The target is an HPr family phosphocarrier protein from a Planctomycetota bacterium, and the binder is a nanobody. Every structure and every effect on binding here is a computational prediction, and nothing has been measured.

Target sequence: MDERTEAERSARIVNTEGLHARPCHDVVSVALEYECEFRVACRGTQVDGRGVMTLMTLGAANGDELVLWARGEGAEELVERVARLVEAGFEQSA

Starting nanobody: DVQLVESGGGLVQAGGSLRVSCAASGRTLSDYAVGWFRQAPGKEREFVAAITALLGRTYYADSVKGRFTISRDSAKNTVYLQMNSLKPEDTAVYYCAAARLFRINRIPTEDDYDYWGQGTQVTVSS

The predicted pose of the binder on its target:
């Protein structure tokens, strides 16, 4: 039985440079672990979250709120994992 | 932080209509799933209606379906609950709440919401 989950999660950008190329790559890397529809919205504009270039078009900056949305198996886990990246400022372990 | 303030409560006769509002400051409310809950005297707080952030889907408790409408005005950073065909059993304090995480495929509970307003009293006289 396919039970499709659908979830959304807001997360605020806290890193100085915002959603630039490396953060976008980190988001896409997580999204590609799931077979989910995945969208990211900022300031009323939403884009496909499974592509680095499409995410970069958001131009999301420090202090902006993202809305993360997913539908498919693992959708809740996907939005939560991405939210944790965002809220941690995309910091890597030292 | 999101600060939520309800308004628009009051006394109305059975069969009447009333619109309550939830205004936010500090954050953009359209980035959150927003819900209305109510608590009648001697009862536990119960879910009334919700609207999701990204897709704007709406959900209603069975007791209010067809009578209440939740809506969002992003320009005013406000969510409304239009209550029509009011009954004495709709008498309650109405609370607005916002959630950072919303699971669309299940009925919301108050534990799913992170931010709460102070409530506005709605009284429906017979």

Residues are numbered sequentially along each chain, with no antibody numbering scheme. The nanobody lays CDR3 alongside a target strand, where Arg100, Phe102 and Ile104 make backbone-to-backbone hydrogen bonds with target Ser10, Glu8 and Glu6. Between them, Arg103 forms a salt bridge to target Glu76 on a helix. CDR2 bonds to target Glu8 through the backbone of Ala53 and Leu54, and its leucines lie against target Trp69. CDR1 gathers around target Glu65. Each mutant is built on the best design so far, called the template, and compared with it.

Relative to the starting design, D31N + I104F is predicted to bind better. Binder Asp31 sits against target Glu65, acid beside acid, whereas neutral Asn31 hydrogen-bonds to it. Ile104 packs only on target Glu6, while the broader Phe104 also reaches Ala7, Glu8 and Trp69. Either change could explain the gain, and both enter the template.

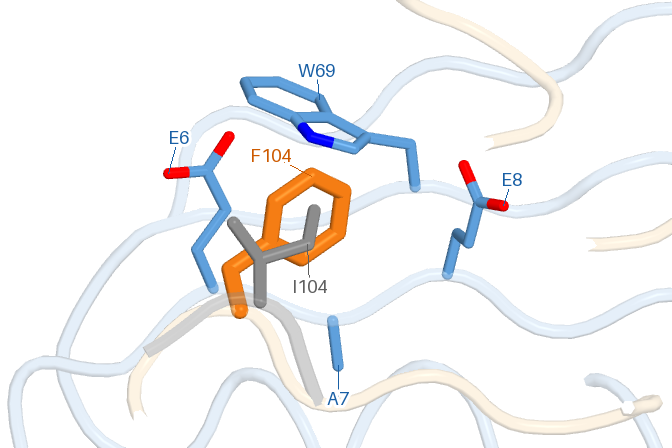
I104F with target Glu6, Ala7, Glu8 and Trp69; in the close-ups, the old side chain is gray, the new one orange and the target's residues blue. The close-ups each come from a single predicted structure, whose polar contacts are dashed; the text goes by what most predictions agree on, which may be fewer bonds.

With L55A + N105Q, the complex is predicted to hold about as before. Shortening binder residue 55 removes its packing on target Trp69, and Gln105 trades a hydrogen bond to the backbone of target Arg4 for packing on Thr5. Neither original contact seems essential. The template stays.

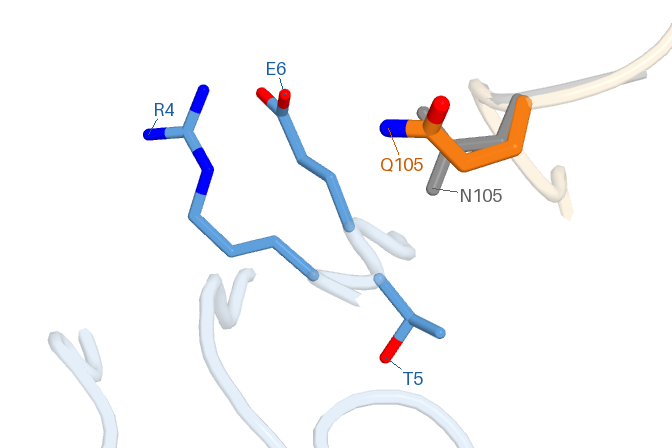
N105Q near target Arg4, Thr5 and Glu6.

If you make R27D + A53R + N105W, predicted binding drops sharply. No reliable pose emerges, so we can reason only from the template. Asp27 would put an acid where arginine pairs with target Glu65, and Arg53 may crowd the spot where a small alanine meets target Glu8 and Val67. Trp105 adds further bulk, and the effects cannot be separated.

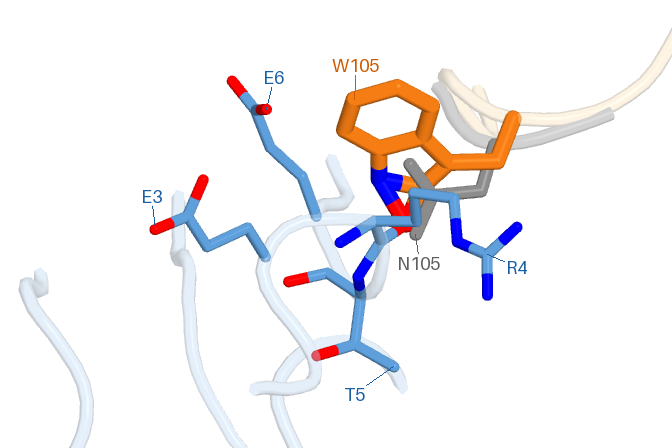
N105W beside target residues Glu3 through Glu6.

Compared with the template, A33K + F102K is expected to bind far worse, and its placement is also uncertain. Binder Ala33 only grazes target Glu8, while Phe102 pairs with that residue's backbone. Lysines might seem to suit a glutamate, but long, charged side chains may disturb this close approach.

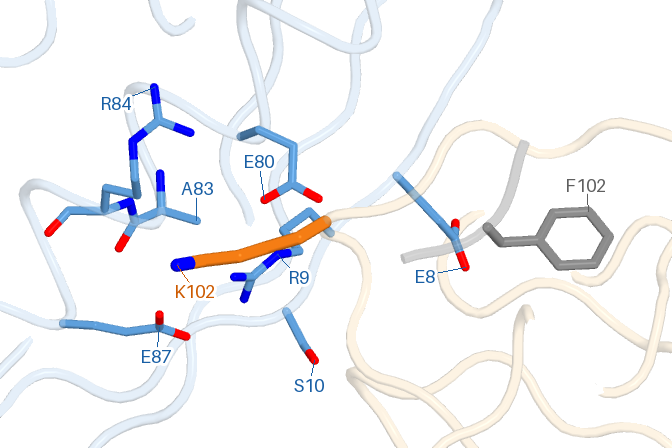
F102K laid onto the earlier design's pose, with target Glu8, Arg9, Ser10 and Glu80 among the residues drawn.

With Y32K + F104G, the complex is expected to stay about as stable. Lys32 gives up tyrosine's hydrogen bond to target Glu65, and Gly104 loses the ring's packing but keeps the backbone bond to target Glu6. New contacts may compensate: binder Thr28 settles on Glu65, and Asn31 bonds to the backbone of target Leu66. The template is unchanged.

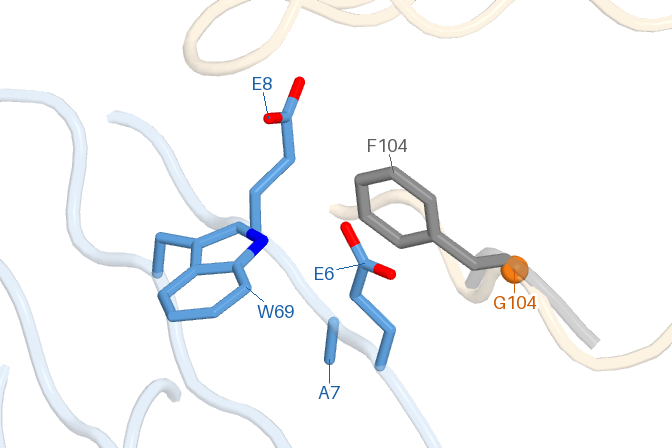
F104G with target Glu6, Ala7, Glu8 and Trp69.

Make N31R + A53N, and computed binding falls steeply, leaving no trustworthy pose. In the template, both binder positions lie against target Val67, and Asn31 also bonds to Glu65. Larger side chains may not fit here, even an arginine whose charge complements the glutamate.

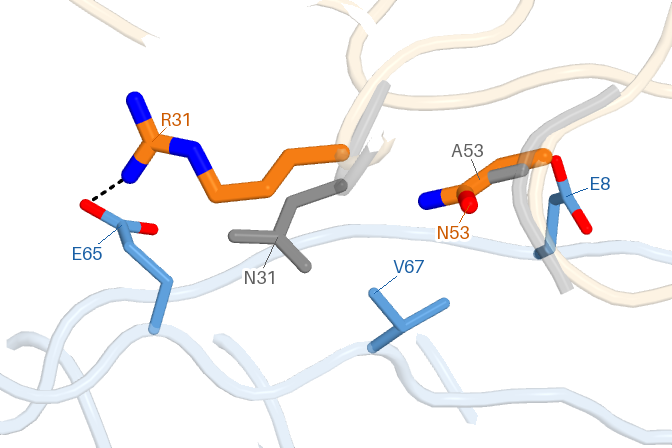
N31R + A53N near target Glu8, Glu65 and Val67.

Relative to the template, R27N + Y32F is predicted to bind about the same. Asn27 replaces the salt bridge to target Glu65 with a hydrogen bond and removes a positive charge near target Arg12. Phe32, lacking the hydroxyl, loses steady contact. Binder Asn31 also lets go of Glu65, though it and Arg100 gain bonds to target Ser10. The changes seem to balance, and neither edit is kept.

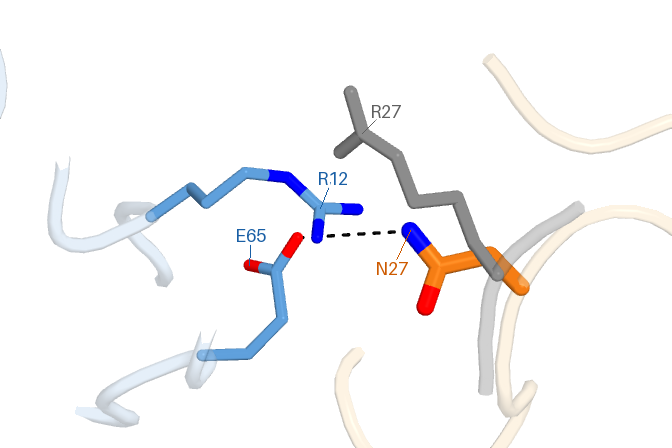
R27N with target Arg12 and Glu65.

Owing to T52S + R103Y + Y113F, the complex is predicted to strengthen. Tyr103 exchanges the salt bridge to target Glu76 for a hydrogen bond and adds packing on target Arg4, a partner better suited to an aromatic ring than to another arginine. Binder Asn105 gains contacts with target Glu3 and Thr5. Residue 52 still only brushes the target, and 113 has no lasting contact. Tyr103 is thus the likeliest contributor, although it is not tested alone. All three join the template.

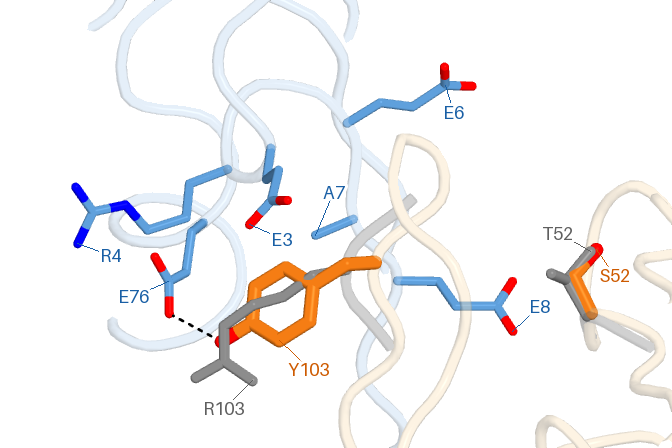
R103Y + T52S with target residues including Arg4, Glu8 and Glu76.

If you make S52F + F102Y + R106V, expected binding goes far down, and the pose becomes unreliable. Phe52 brings a large ring close to target Glu8, and Tyr102 adds a hydroxyl to a ring already packed on that residue. Val106 cannot keep arginine's salt bridge to target Glu3. Any of these could be responsible.

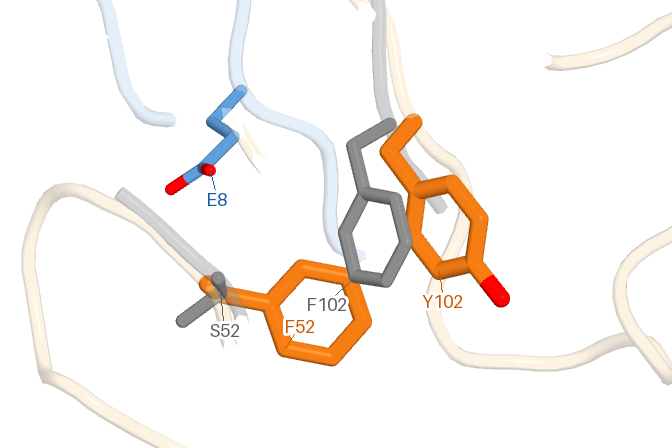
F102Y + S52F around target Glu8.

Against the template, R100K + F102T is predicted to bind much worse, with no dependable placement. Both binder positions pair with the target strand, at Ser10 and Glu8. Lysine preserves the charge at 100, so suspicion leans toward replacing the Phe102 ring with a short, branched side chain.

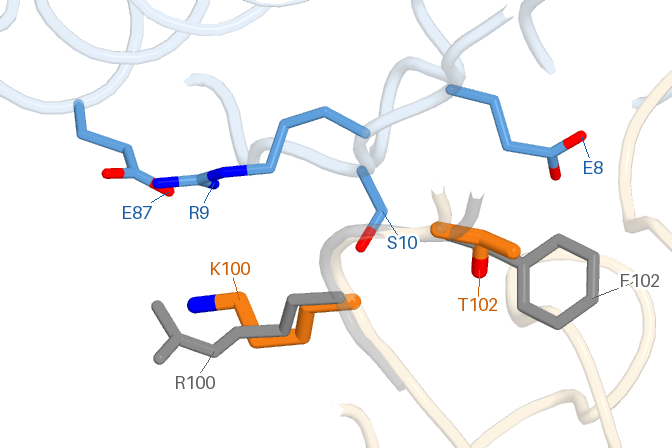
R100K + F102T with target Glu8, Arg9, Ser10 and Glu87.

Owing to L101F + F104P, the modelled complex weakens greatly. Phe101 extends leucine's packing on target Arg9 to Ala7, Glu76 and Val79. Pro104, however, has no amide hydrogen to donate, and the backbone bond to target Glu6 disappears, along with packing on Trp69. Broken strand pairing plausibly outweighs the added surface.

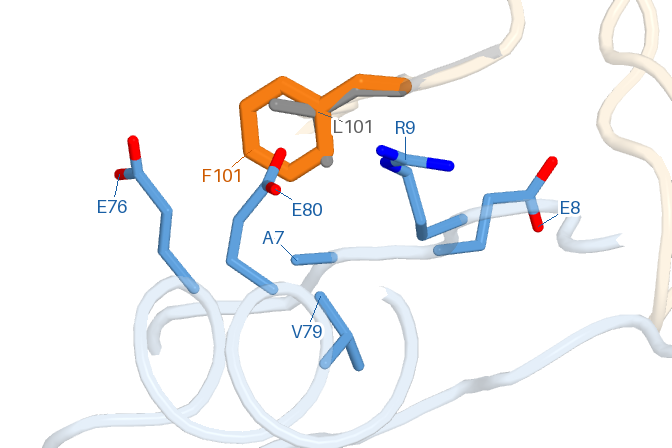
L101F among target Ala7, Arg9, Glu76 and Val79.

Make S52H + F102N, and predicted binding drops a long way, without a credible pose. His52 adds bulk near target Glu8, while polar Asn102 removes the ring that packs there. Like the earlier mutants at 102, this one carries another edit, so the case for phenylalanine is consistent but indirect.

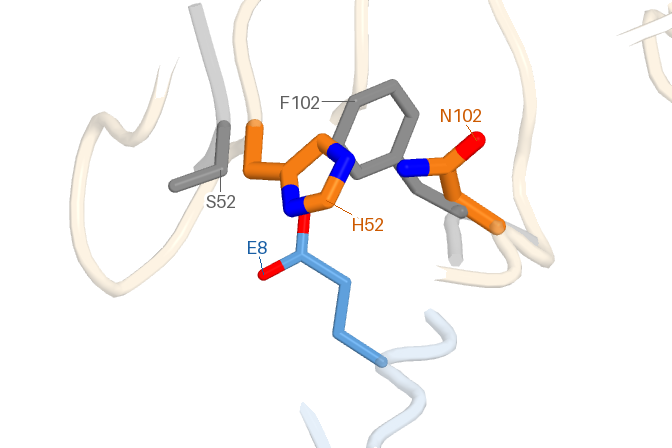
F102N + S52H around target Glu8.

Relative to the template, A53L + L54Y + Y103L is expected to bind far worse. The pose shifts, with Leu53 pressing on target Glu8, Arg9 and Ser10. Tyr54 loses the backbone bond to Glu8 and leaves target Trp69 for Ala41, Gly44 and Val67. Leu103 cannot hydrogen-bond to target Glu76, and binder Asn31 and Tyr32 lose their bonds to target Glu65. Bulk at 53 may be displacing the nanobody.

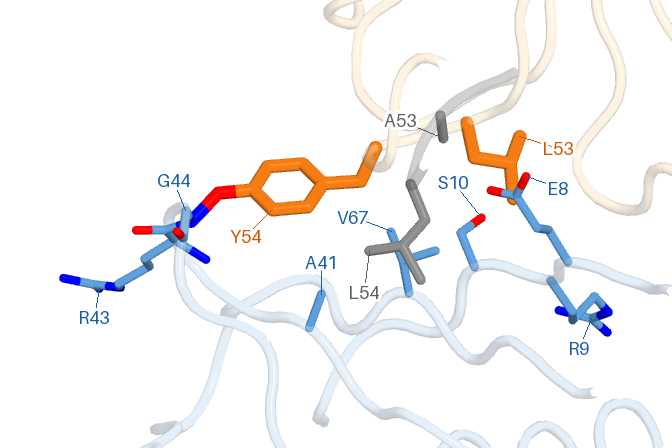
L54Y + A53L with target residues including Glu8, Ala41, Gly44 and Val67.

With Y32L + Y103R + F104S, the complex is predicted to weaken. Leu32 loses target Glu65, and Arg103 restores the salt bridge to target Glu76 but leaves Arg4. Ser104 stays bonded to the backbone of target Glu6 without the ring's packing. Since an earlier mutant tolerates losing both Tyr32 and Phe104, the cost may lie in reverting 103, or in binder Asn105 and Arg106 releasing target Glu3.

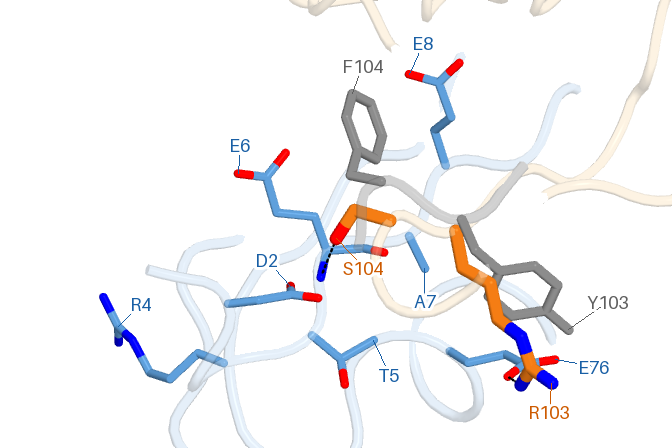
F104S + Y103R with target residues including Arg4, Glu6 and Glu76.

If you make F104V + N105R, computed binding goes down heavily. Val104 keeps its backbone bond but no longer reaches target Ala7 or Trp69. Arg105 leaves target Glu3 and Thr5 for Glu6, while binder Tyr103 and Arg106 lose target Arg4 and Glu3. A new salt bridge from binder Arg100 to target Glu87 does not make up the difference. Because glycine at 104 can be tolerated, the loosened hold on the target's N-terminal loop seems a likelier cause than lost ring packing alone.

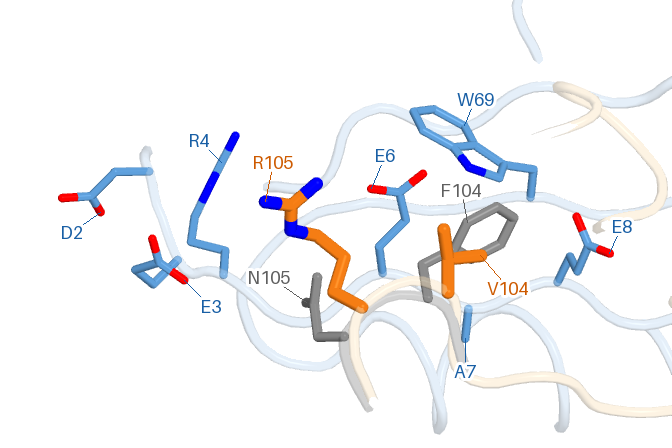
N105R + F104V with target residues including Glu3, Arg4, Glu6 and Trp69.

Compared with the template, R27S + L54W is predicted to bind better. Ser27 gives up a salt bridge but hydrogen-bonds to both target Arg12 and Glu65, removing the clash of like charges with Arg12. Trp54 keeps leucine's backbone bond to target Glu8 and its packing on Gln46 and Trp69, and its wide ring also covers Arg39 and Ala41. Binder Leu55 comes off Trp69. Both edits are kept, with their separate contributions unknown.

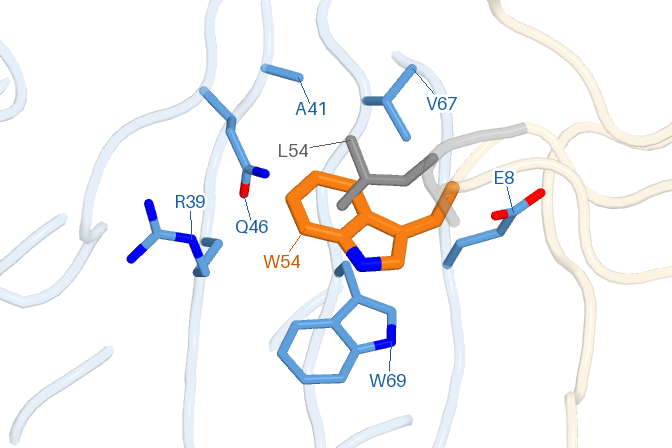
L54W with target Glu8, Arg39, Ala41, Gln46, Val67 and Trp69.

This mutant is the best overall. It carries R27S + D31N + T52S + L54W + R103Y + I104F + Y113F and is predicted to bind far better than the starting nanobody, with a confidently modelled interface.

Final nanobody: DVQLVESGGGLVQAGGSLRVSCAASGSTLSNYAVGWFRQAPGKEREFVAAISAWLGRTYYADSVKGRFTISRDSAKNTVYLQMNSLKPEDTAVYYCAAARLFYFNRIPTEDDFDYWGQGTQVTVSS

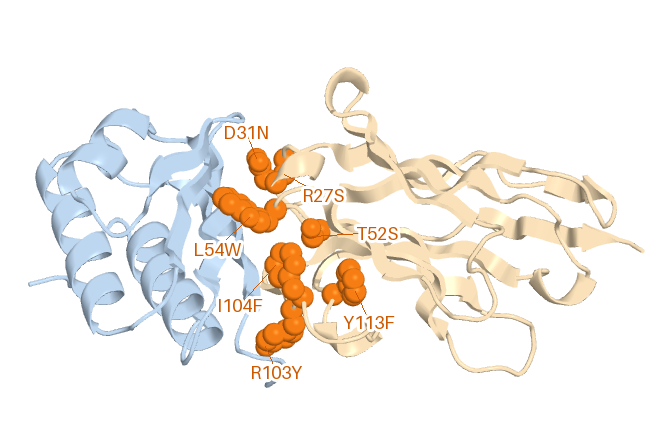
The whole final complex, with the target pale blue, the binder pale orange and side chains that differ from the start shown as orange spheres.

The predictions favor a binder whose residues 100, 102 and 104 pair backbone to backbone with target Ser10, Glu8 and Glu6. Around this core, they favor aromatic side chains: Phe102 on target Glu8, Tyr103 between target Arg4 and Glu76, Trp54 across target Arg39, Ala41, Gln46 and Trp69, and Phe104, though its ring can be spared in some settings. Near target Glu65 they prefer neutral hydrogen bonders, such as Ser27, Asn31 and Tyr32, while Asn105 and Arg106 hold the target's N-terminal loop.

They disfavor proline at binder position 104, replacing Phe102, and bulk at 33, 52 or 53, although each warning comes from combined edits. Adding positive charge just because the target surface is rich in glutamate brings no predicted gain here. Fit and intact backbone pairing appear to matter more.